Changing a nanobody against ribosomal protein uL23

The target was large ribosomal subunit protein uL23 from Bacillus cereus.

Target sequence: MRDPRDIIKRPVITERSMEMMAEKKYTFDVDVKSNKTEVKDALEAIFGVKVEKVNIMNYKPKAKRVGRHAGFTSRRRKAIVKLTADSKEIEIFQGV

Starting nanobody, numbered sequentially rather than by an antibody scheme: EVQLVESGGGLVQAGGSLRLSCAASGSIASVDSVGWYRQAPGKQRVVVASIDSGGEIDYSNSVKGRFTISRDNAKNTVYLQMNSLKPEDTAVYYCWLLDDGWKPYWGQGTQVTVSS

Folding the sequences together gives this model.
Amino acid sequence: MRDPRDIIKRPVITERSMEMMAEKKYTFDVDVKSNKTEVKDALEAIFGVKVEKVNIMNYKPKAKRVGRHAGFTSRRRKAIVKLTADSKEIEIFQGV
Amino acid sequence: EVQLVESGGGLVQAGGSLRLSCAASGSIASVDSVGWYRQAPGKQRVVVASIDSGGEIDYSNSVKGRFTISRDNAKNTVYLQMNSLKPEDTAVYYCWLLDDGWKPYWGQGTQVTVSS
């Protein structure tokens, strides 16, 4: 089994992701090769939560500038994870 | 153990500008994300801007085109340039930081008041 922290890269903190917490939905950057099952299993292992649903979103590389240089962002994959009603919350978002 | 101190708030007339600063007590070069949220009286906190570890920037729809987040890793400082301010922008603005262990930190906030 892959290390859960190789699947779940970081929490996503935006206006929208914070609004979705009222619906027990949490947003993470995930490994670009991950699937819904891997994301669910990894989150349950890391946080001890009960995952009801995983929605995956893929993002194309975007052009960016760093000083005088142009390049592209890396390909990104995000997951919106809905927890079951009886699950505990993921507390890392509570202080933001 | 990271401490954050916001500054640059104040009273400004609508259409004006302010630049907020957030000084961190430690390095911000390797953190998962930094950003700003605001809280108006009687309202919940709302994230207004963020920068993640890959450099991706996100803005609330209410501030897009008017606010600009940036950071200076050499000075361990995060900035929020706020232009074309509206009375609706009146709030306490907080800087936040999510470290590489996913632990959040925030400061005491700085008051921004926009009069018409």
């Amino acid at each position: 089994m892959r290390d859960p922290r190789d699947i779940i890269k970081r929490p996503v903190i935006t206006e929208r992701s914070m609004e979705m917490m009222a619906e027990k939905k949490y947003t993470f950057d995930v490994d670009v090769k991950s699937n819904k099952t891997e994301v669910k299993d990894a989150l349950e292992a890391i946080f001890g939560v009960k995952v009801e649903k995983v929605n995956i979103m893929n993002y194309k590389p975007k052009a960016k500038r760093v000083g005088r240089h142009a390049g592209f962002t890396s390909r990104r994959r995000k997951a919106i994870v809905k927890l079951t009603a009886d699950s505990k919350e993921i507390e890392i978002f509570q202080g933001v | 153990e990271v401490q954050l101190v916001e500054s640059g708030g104040g009273l400004v007339q609508a259409g004006g500008s302010l630049r907020l600063s957030c000084a961190a007590s430690g390095s911000i070069a390797s953190v998962d994300s930094v950003g700003w949220y605001r809280q108006a009286p009687g309202k919940q906190r709302v994230v207004v801007a963020s920068i993640d570890s890959g450099g991706e920037i996100d803005y609330s729809n209410s501030v897009k085109g008017r606010f600009t987040i940036s950071r200076d890793n050499a000075k361990n400082t995060v900035y929020l340039q706020m232009n074309s301010l509206k009375p609706e922008d009146t709030a306490v603005y907080y800087c936040w930081l999510l470290d590489d262990g996913w632990k959040p930190y925030w400061g005491q906030g700085t008051q921004v008041t926009v009069s018409s």

All structures and binding outcomes described here were computed, not measured.

The first mutant combined A29S in CDR1 with W102F in CDR3, and its predicted effect on binding was unfavorable. Binder position 29 made no lasting contact as either alanine or serine. The binder's Trp102 had rested against the target's Arg5, Ile8, Arg10, Pro11, Ile46, Phe47 and Ile92. Phenylalanine kept much of this and reached target Lys9, but lost Ile8 and Ile46. The smaller ring probably covered this largely hydrophobic patch less well, although the two changes were not separated. The starting design remained the parent, the best design so far and the basis for the next mutant.

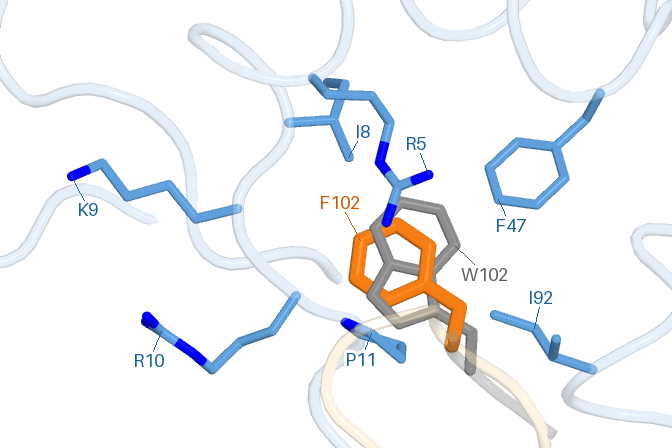
W102F near target Ile8, Arg10, Pro11, Phe47 and Ile92, with the old side chain in gray, the new one in orange and target residues in blue. Here and below, any dashes link polar atoms that lie close in one sampled model; the text counts only contacts that most of the models share.

For the mutant carrying G54S in CDR2 and W102S, the predicted strength of binding shrank sharply. No reliable complex could be modelled. The binder's Gly54 had made no stable contact, whereas a small, polar serine at 102 could hardly replace the broad face of tryptophan. That loss was the likelier cause, though the pair could not prove it, and neither change was kept.

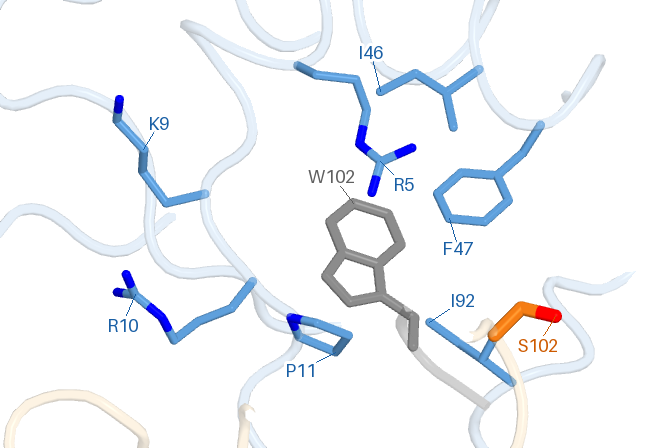
W102S, overlaid on the parent's pose, near target Arg10, Pro11, Ile46, Phe47 and Ile92.

Checked in silico, D58E in CDR2 together with L98P in CDR3 looked like a large downgrade, again without a dependable binding pose. In the parent, Asp58 lay against target Thr14 and Leu98 against target Pro11. Glutamate lengthened an acidic side chain, while proline shortened a hydrophobic one and restricted the backbone. Proline may have distorted CDR3, but its share of the effect was unknown. The parent was retained.

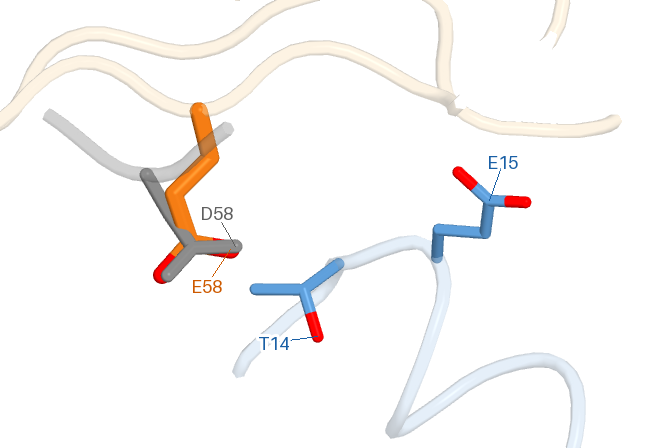
D58E beside target Thr14 and Glu15.

D58E paired with L98Y was predicted to be unfavorable for binding. The binder's Glu58 still touched target Thr14. Its Tyr98 kept Pro11, extended to Ile13, Ile92 and Phe93, and hydrogen bonded to the backbone of target Ile92. Binder Trp102 and Trp106 picked up target Phe28 and Phe93, respectively, while framework Ser60 lost its hydrogen bond to target Glu15. A longer list of contacts thus did not mean a better fit, and the pair was dropped.

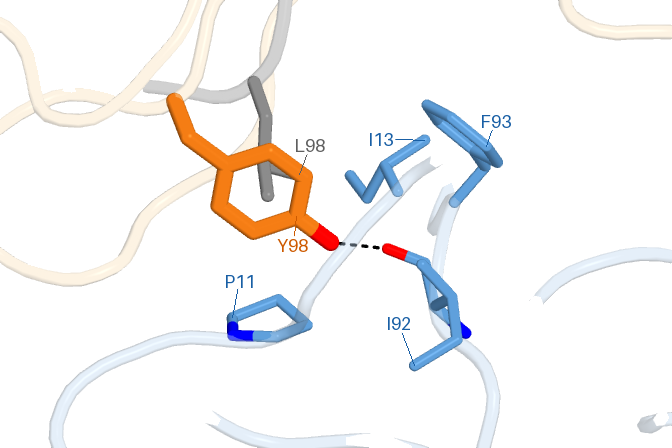
L98Y among target Pro11, Ile13, Ile92 and Phe93.

P104M in CDR3 was evaluated for its effect on binding, and the prediction was favorable. The binder's Pro104 had only grazed target Ile92 and Val96, whereas methionine settled against Ile13, a target loop residue already contacted by binder Ser50 and Trp96. A long, flexible, nonpolar side chain presumably suited the space beside this isoleucine, outweighing a lost contact between framework Tyr37 and target Val96. This mutant became the parent.

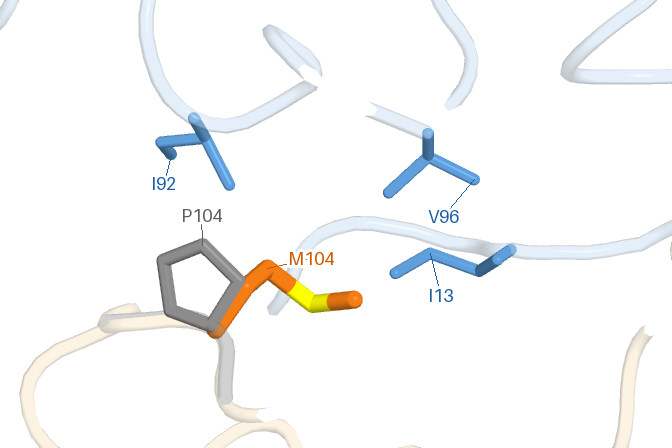
P104M with target Ile13, Ile92 and Val96.

For the mutant with W102F and M104W, the computed strength of binding fell. The binder's Phe102 held on to target Arg5, Pro11, Ile46 and Phe47 but gave up Ile8, Arg10 and Ile92. Its Trp104 kept Ile13, added Ile92 and Phe93, and hydrogen bonded to the Ile92 backbone. A large ring at 104 apparently could not make up for a smaller one at 102, although it may have carried a cost of its own. Both changes were discarded.

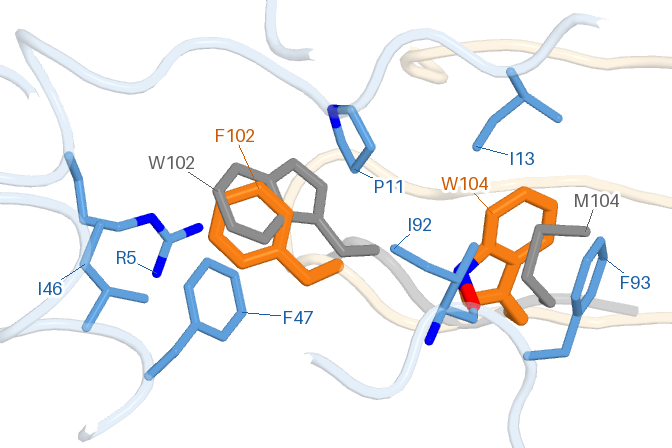
W102F and M104W with target Pro11, Ile13, Ile46, Phe47, Ile92 and Phe93.

Modelled alone on the parent carrying Met104, L98Y looked like a large downgrade and was not kept. Tyrosine again spread from target Pro11 to Ile13 and Ile92. Binder Asp32 gained a salt bridge with target Arg10, and Met104 reached target Phe93. However, binder Trp102 lost target Ile46 and Ile92 while picking up Phe28. This suggested that the bulky ring at 98 competed for room and shifted the tryptophan from its preferred seat.

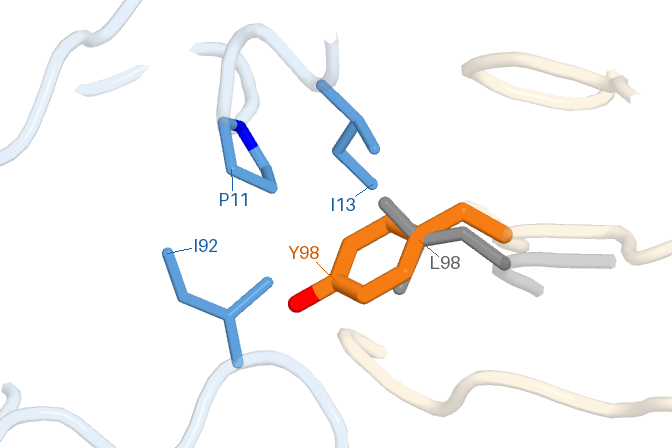
L98Y next to target Pro11, Ile13 and Ile92.

E56Y in CDR2 was predicted to be neutral for binding. The binder's Glu56 had lain along target Arg76 and formed salt bridges with it and Lys78. Tyrosine gave up the charge but still rested on Arg76 and hydrogen bonded to the backbone of target Ser74. Aromatic rings often stack well on arginine, so one kind of interaction plausibly replaced another. With no clear gain, the parent kept Glu56.

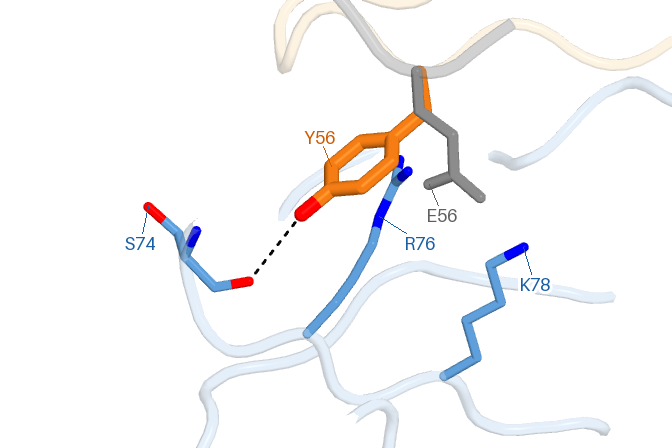
E56Y near target Ser74, Arg76 and Lys78.

When D58H was evaluated, the computed effect on binding was also neutral. Like the aspartate before it, the binder's histidine leaned on target Thr14, and it added a hydrogen bond to the backbone of target Glu15. The position evidently did not require a negative charge, but the new bond brought no discernible benefit. The parent was unchanged.

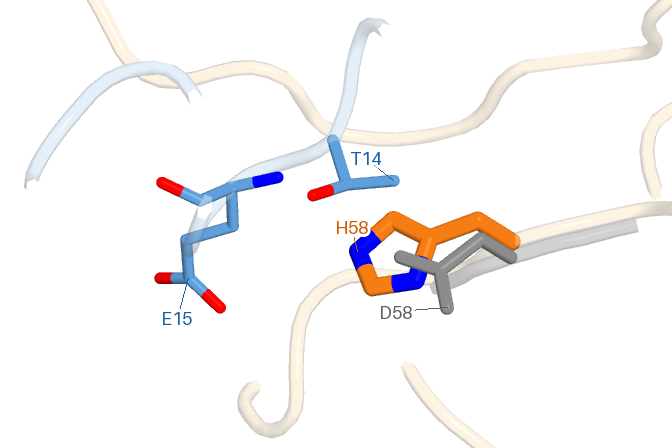
D58H beside target Thr14 and Glu15.

With S53G in CDR2 and W102I, the predicted strength of binding dropped steeply. Glycine removed the hydrogen bond from binder Ser53 to target Arg10, and Ile102 retained only target Phe47 from the tryptophan's wide footprint. New contacts from binder Asp32 to target Arg10 and from Met104 to target Phe93 did not compensate. Hydrophobicity alone seemed insufficient at 102, though the missing serine may also have mattered. Neither change was carried forward.

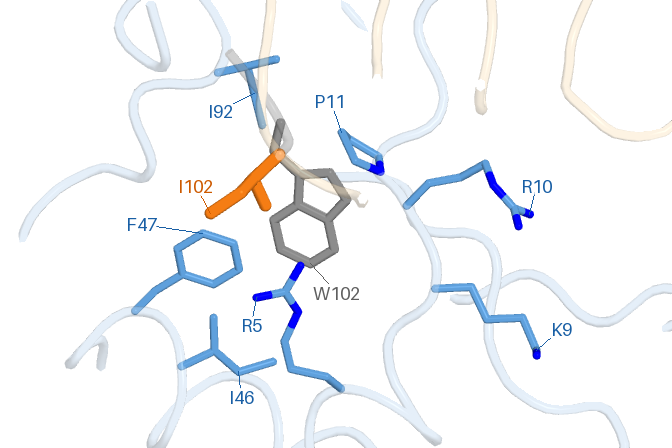
W102I with target Arg10, Pro11, Ile46, Phe47 and Ile92.

In silico, D58T combined with W96Y in CDR3 looked like an upgrade. Both positions kept their partners, binder Thr58 on target Thr14 and binder Tyr96 on target Ile13. The contacts shifted in the framework instead: Tyr37 gained target Ile13 and recovered Val96, and Val47 reached target Glu15. Meanwhile, binder Ser60 lost its hydrogen bond to Glu15, and Trp106 left target Gly95. A smaller ring at 96 may have let the framework approach more closely, and threonine removed a negative charge near the acidic Glu15. Neither change could be credited alone, and both passed into the new parent.

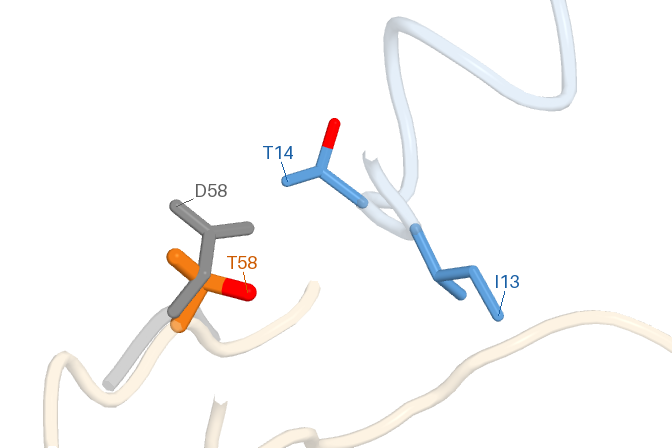
D58T near target Ile13 and Thr14.

D52K in CDR2 was predicted to be strongly unfavorable for binding, and it yielded no trustworthy complex. The binder's Asp52 had formed a salt bridge with target Arg76, despite lying near the like-charged target Asp29. Lysine might have complemented Asp29, but it brought a longer, positive side chain toward Arg76 and the nearby Arg10. The basic residues probably dominated this part of the target, and Asp52 stayed.

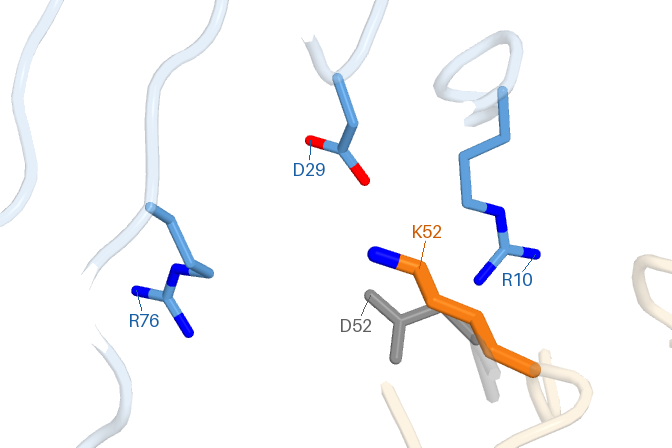
D52K among target Arg10, Asp29 and Arg76.

L98F was assessed next, and the prediction for binding was very unfavorable. The binder's Leu98 lay against target Pro11 and Ile13 in this parent, but the mutant could not be placed on the target with any certainty. Since phenylalanine lacks the hydroxyl of tyrosine, the poor showing of both pointed to the size or shape of the ring rather than to polarity. Leucine was retained.

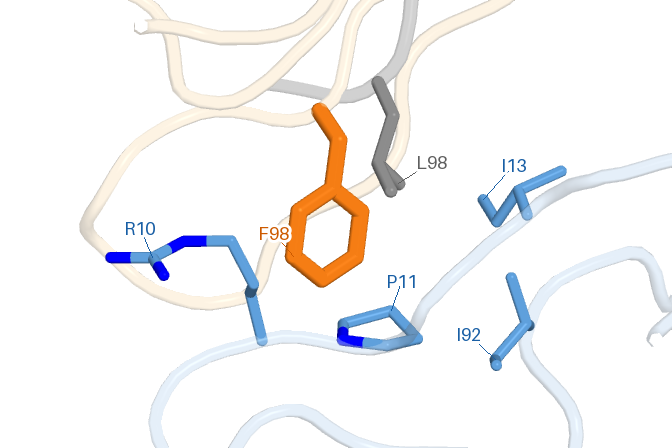
L98F near target Arg10, Pro11, Ile13 and Ile92.

For the G54D mutant, the predicted strength of binding persisted at about the parent's level. Where the binder's glycine had no regular partner, aspartate formed salt bridges with target Arg10 and Arg76. The charge suited these strand residues, yet the contacts did not explain the absence of a gain. Exposed salt bridges often do little more than repay the cost of shedding water. The change was not adopted.

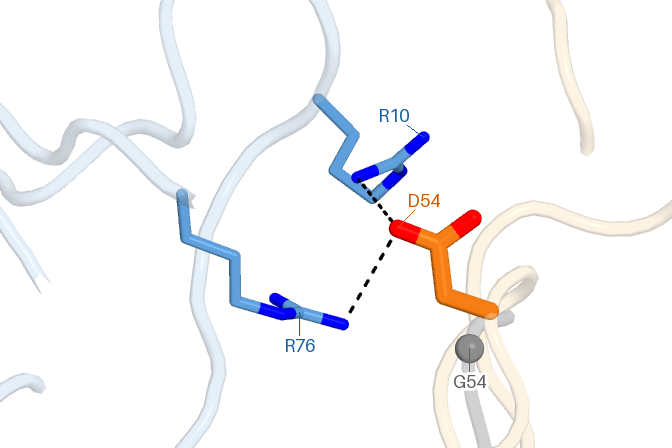
G54D with target Arg10 and Arg76.

Checked by itself in silico, W102S looked like a severe downgrade, leaving no credible pose. The parent's Trp102 spanned target Ile8, Arg10, Pro11 and Ile92 as well as the helix residues Ile46 and Phe47. Losing it was enough to undo the modelled complex, which supported the view that this ring anchored the binder and that its replacement had harmed the earlier double mutants. The tryptophan stayed.

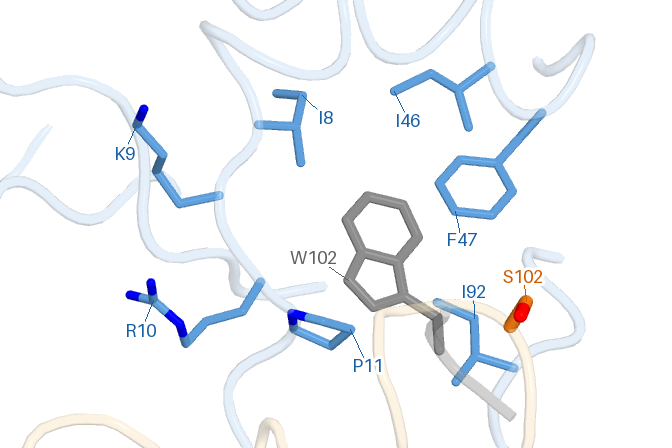
W102S, superimposed on the parent's pose, with target Ile8, Arg10, Pro11, Ile46, Phe47 and Ile92.

E56N was computed to be highly unfavorable for binding, with no convincing arrangement of the two proteins. It removed the salt bridge from binder Glu56 to target Arg76. Charge was unlikely to be the whole explanation, because uncharged tyrosine had been tolerated in an earlier parent. Asparagine, short and neutral, could probably neither pair with the arginine as glutamate did nor lie along it as tyrosine did. Glu56 was kept.

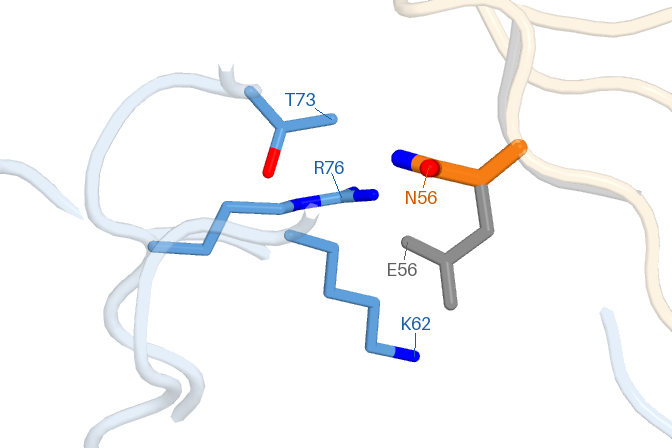
E56N, laid over the parent's pose, near target Lys62, Thr73 and Arg76.

M104T was evaluated for its effect on binding, and the computed outcome was strongly unfavorable. The binder's threonine hydrogen bonded to the backbone of target Ile92 but lost methionine's contact with Ile13, and framework Tyr37 exchanged target Val96 for Met18. Like the original proline, threonine seemed too short to reach Ile13, and a polar bond was apparently a poor substitute. The change was rejected.

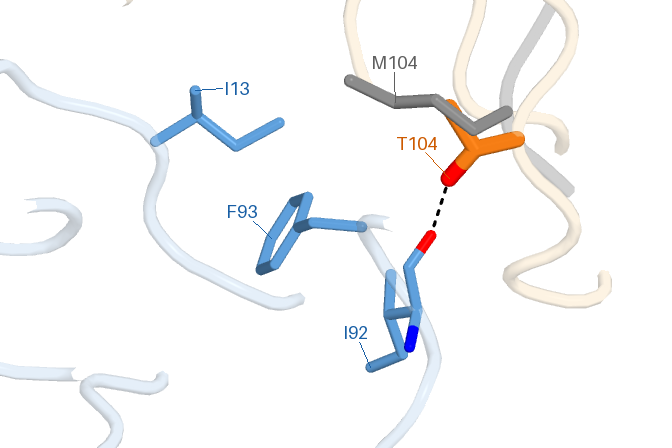
M104T with target Ile13, Ile92 and Phe93.

The best design overall carried D58T, W96Y and P104M. It was predicted to bind far better than the starting nanobody, although its modelled interface was only moderately certain.

Final sequence: EVQLVESGGGLVQAGGSLRLSCAASGSIASVDSVGWYRQAPGKQRVVVASIDSGGEITYSNSVKGRFTISRDNAKNTVYLQMNSLKPEDTAVYYCYLLDDGWKMYWGQGTQVTVSS

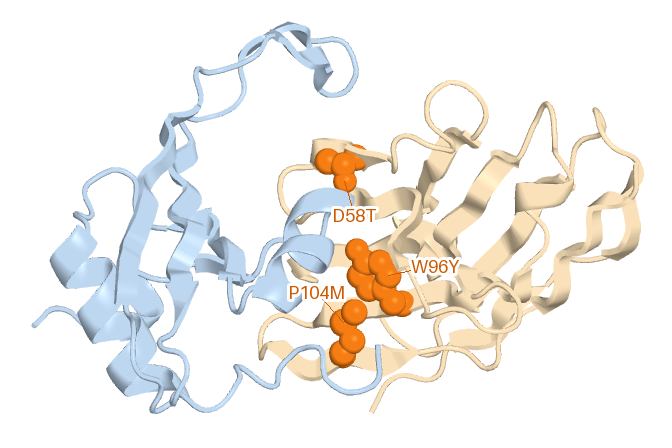
The whole final complex, with the target in pale blue, the binder in pale orange and the side chains changed by D58T, W96Y and P104M as orange spheres.

The predictions favored a binder that covered two neighboring, largely hydrophobic areas of the target. The patch formed by Ile8, Arg10, Pro11, Ile46, Phe47 and Ile92 called for tryptophan at binder position 102, and every mutant with a smaller residue there fared worse. Target Ile13 was best surrounded by binder Leu98, a long nonpolar Met104, Tyr96 and the framework's Tyr37 and Val47, with Ser50 hydrogen bonding to its backbone. Beside these, binder Thr58 rested on target Thr14, at a position that had also tolerated histidine, while Ser60 and Asn61 met target Glu15.

On the target's basic side, the predictions favored aspartate at binder position 52 and either glutamate or tyrosine at 56 against Arg76, with Ser53 retained as a partner for Arg10. They argued against lysine at 52, a short neutral residue at 56, aromatic rings at 98 and a short polar residue at 104. Added hydrogen bonds and salt bridges brought no predicted gain by themselves, whereas both improved mutants added nonpolar contact around target Ile13 and left the binder's Trp102 in place.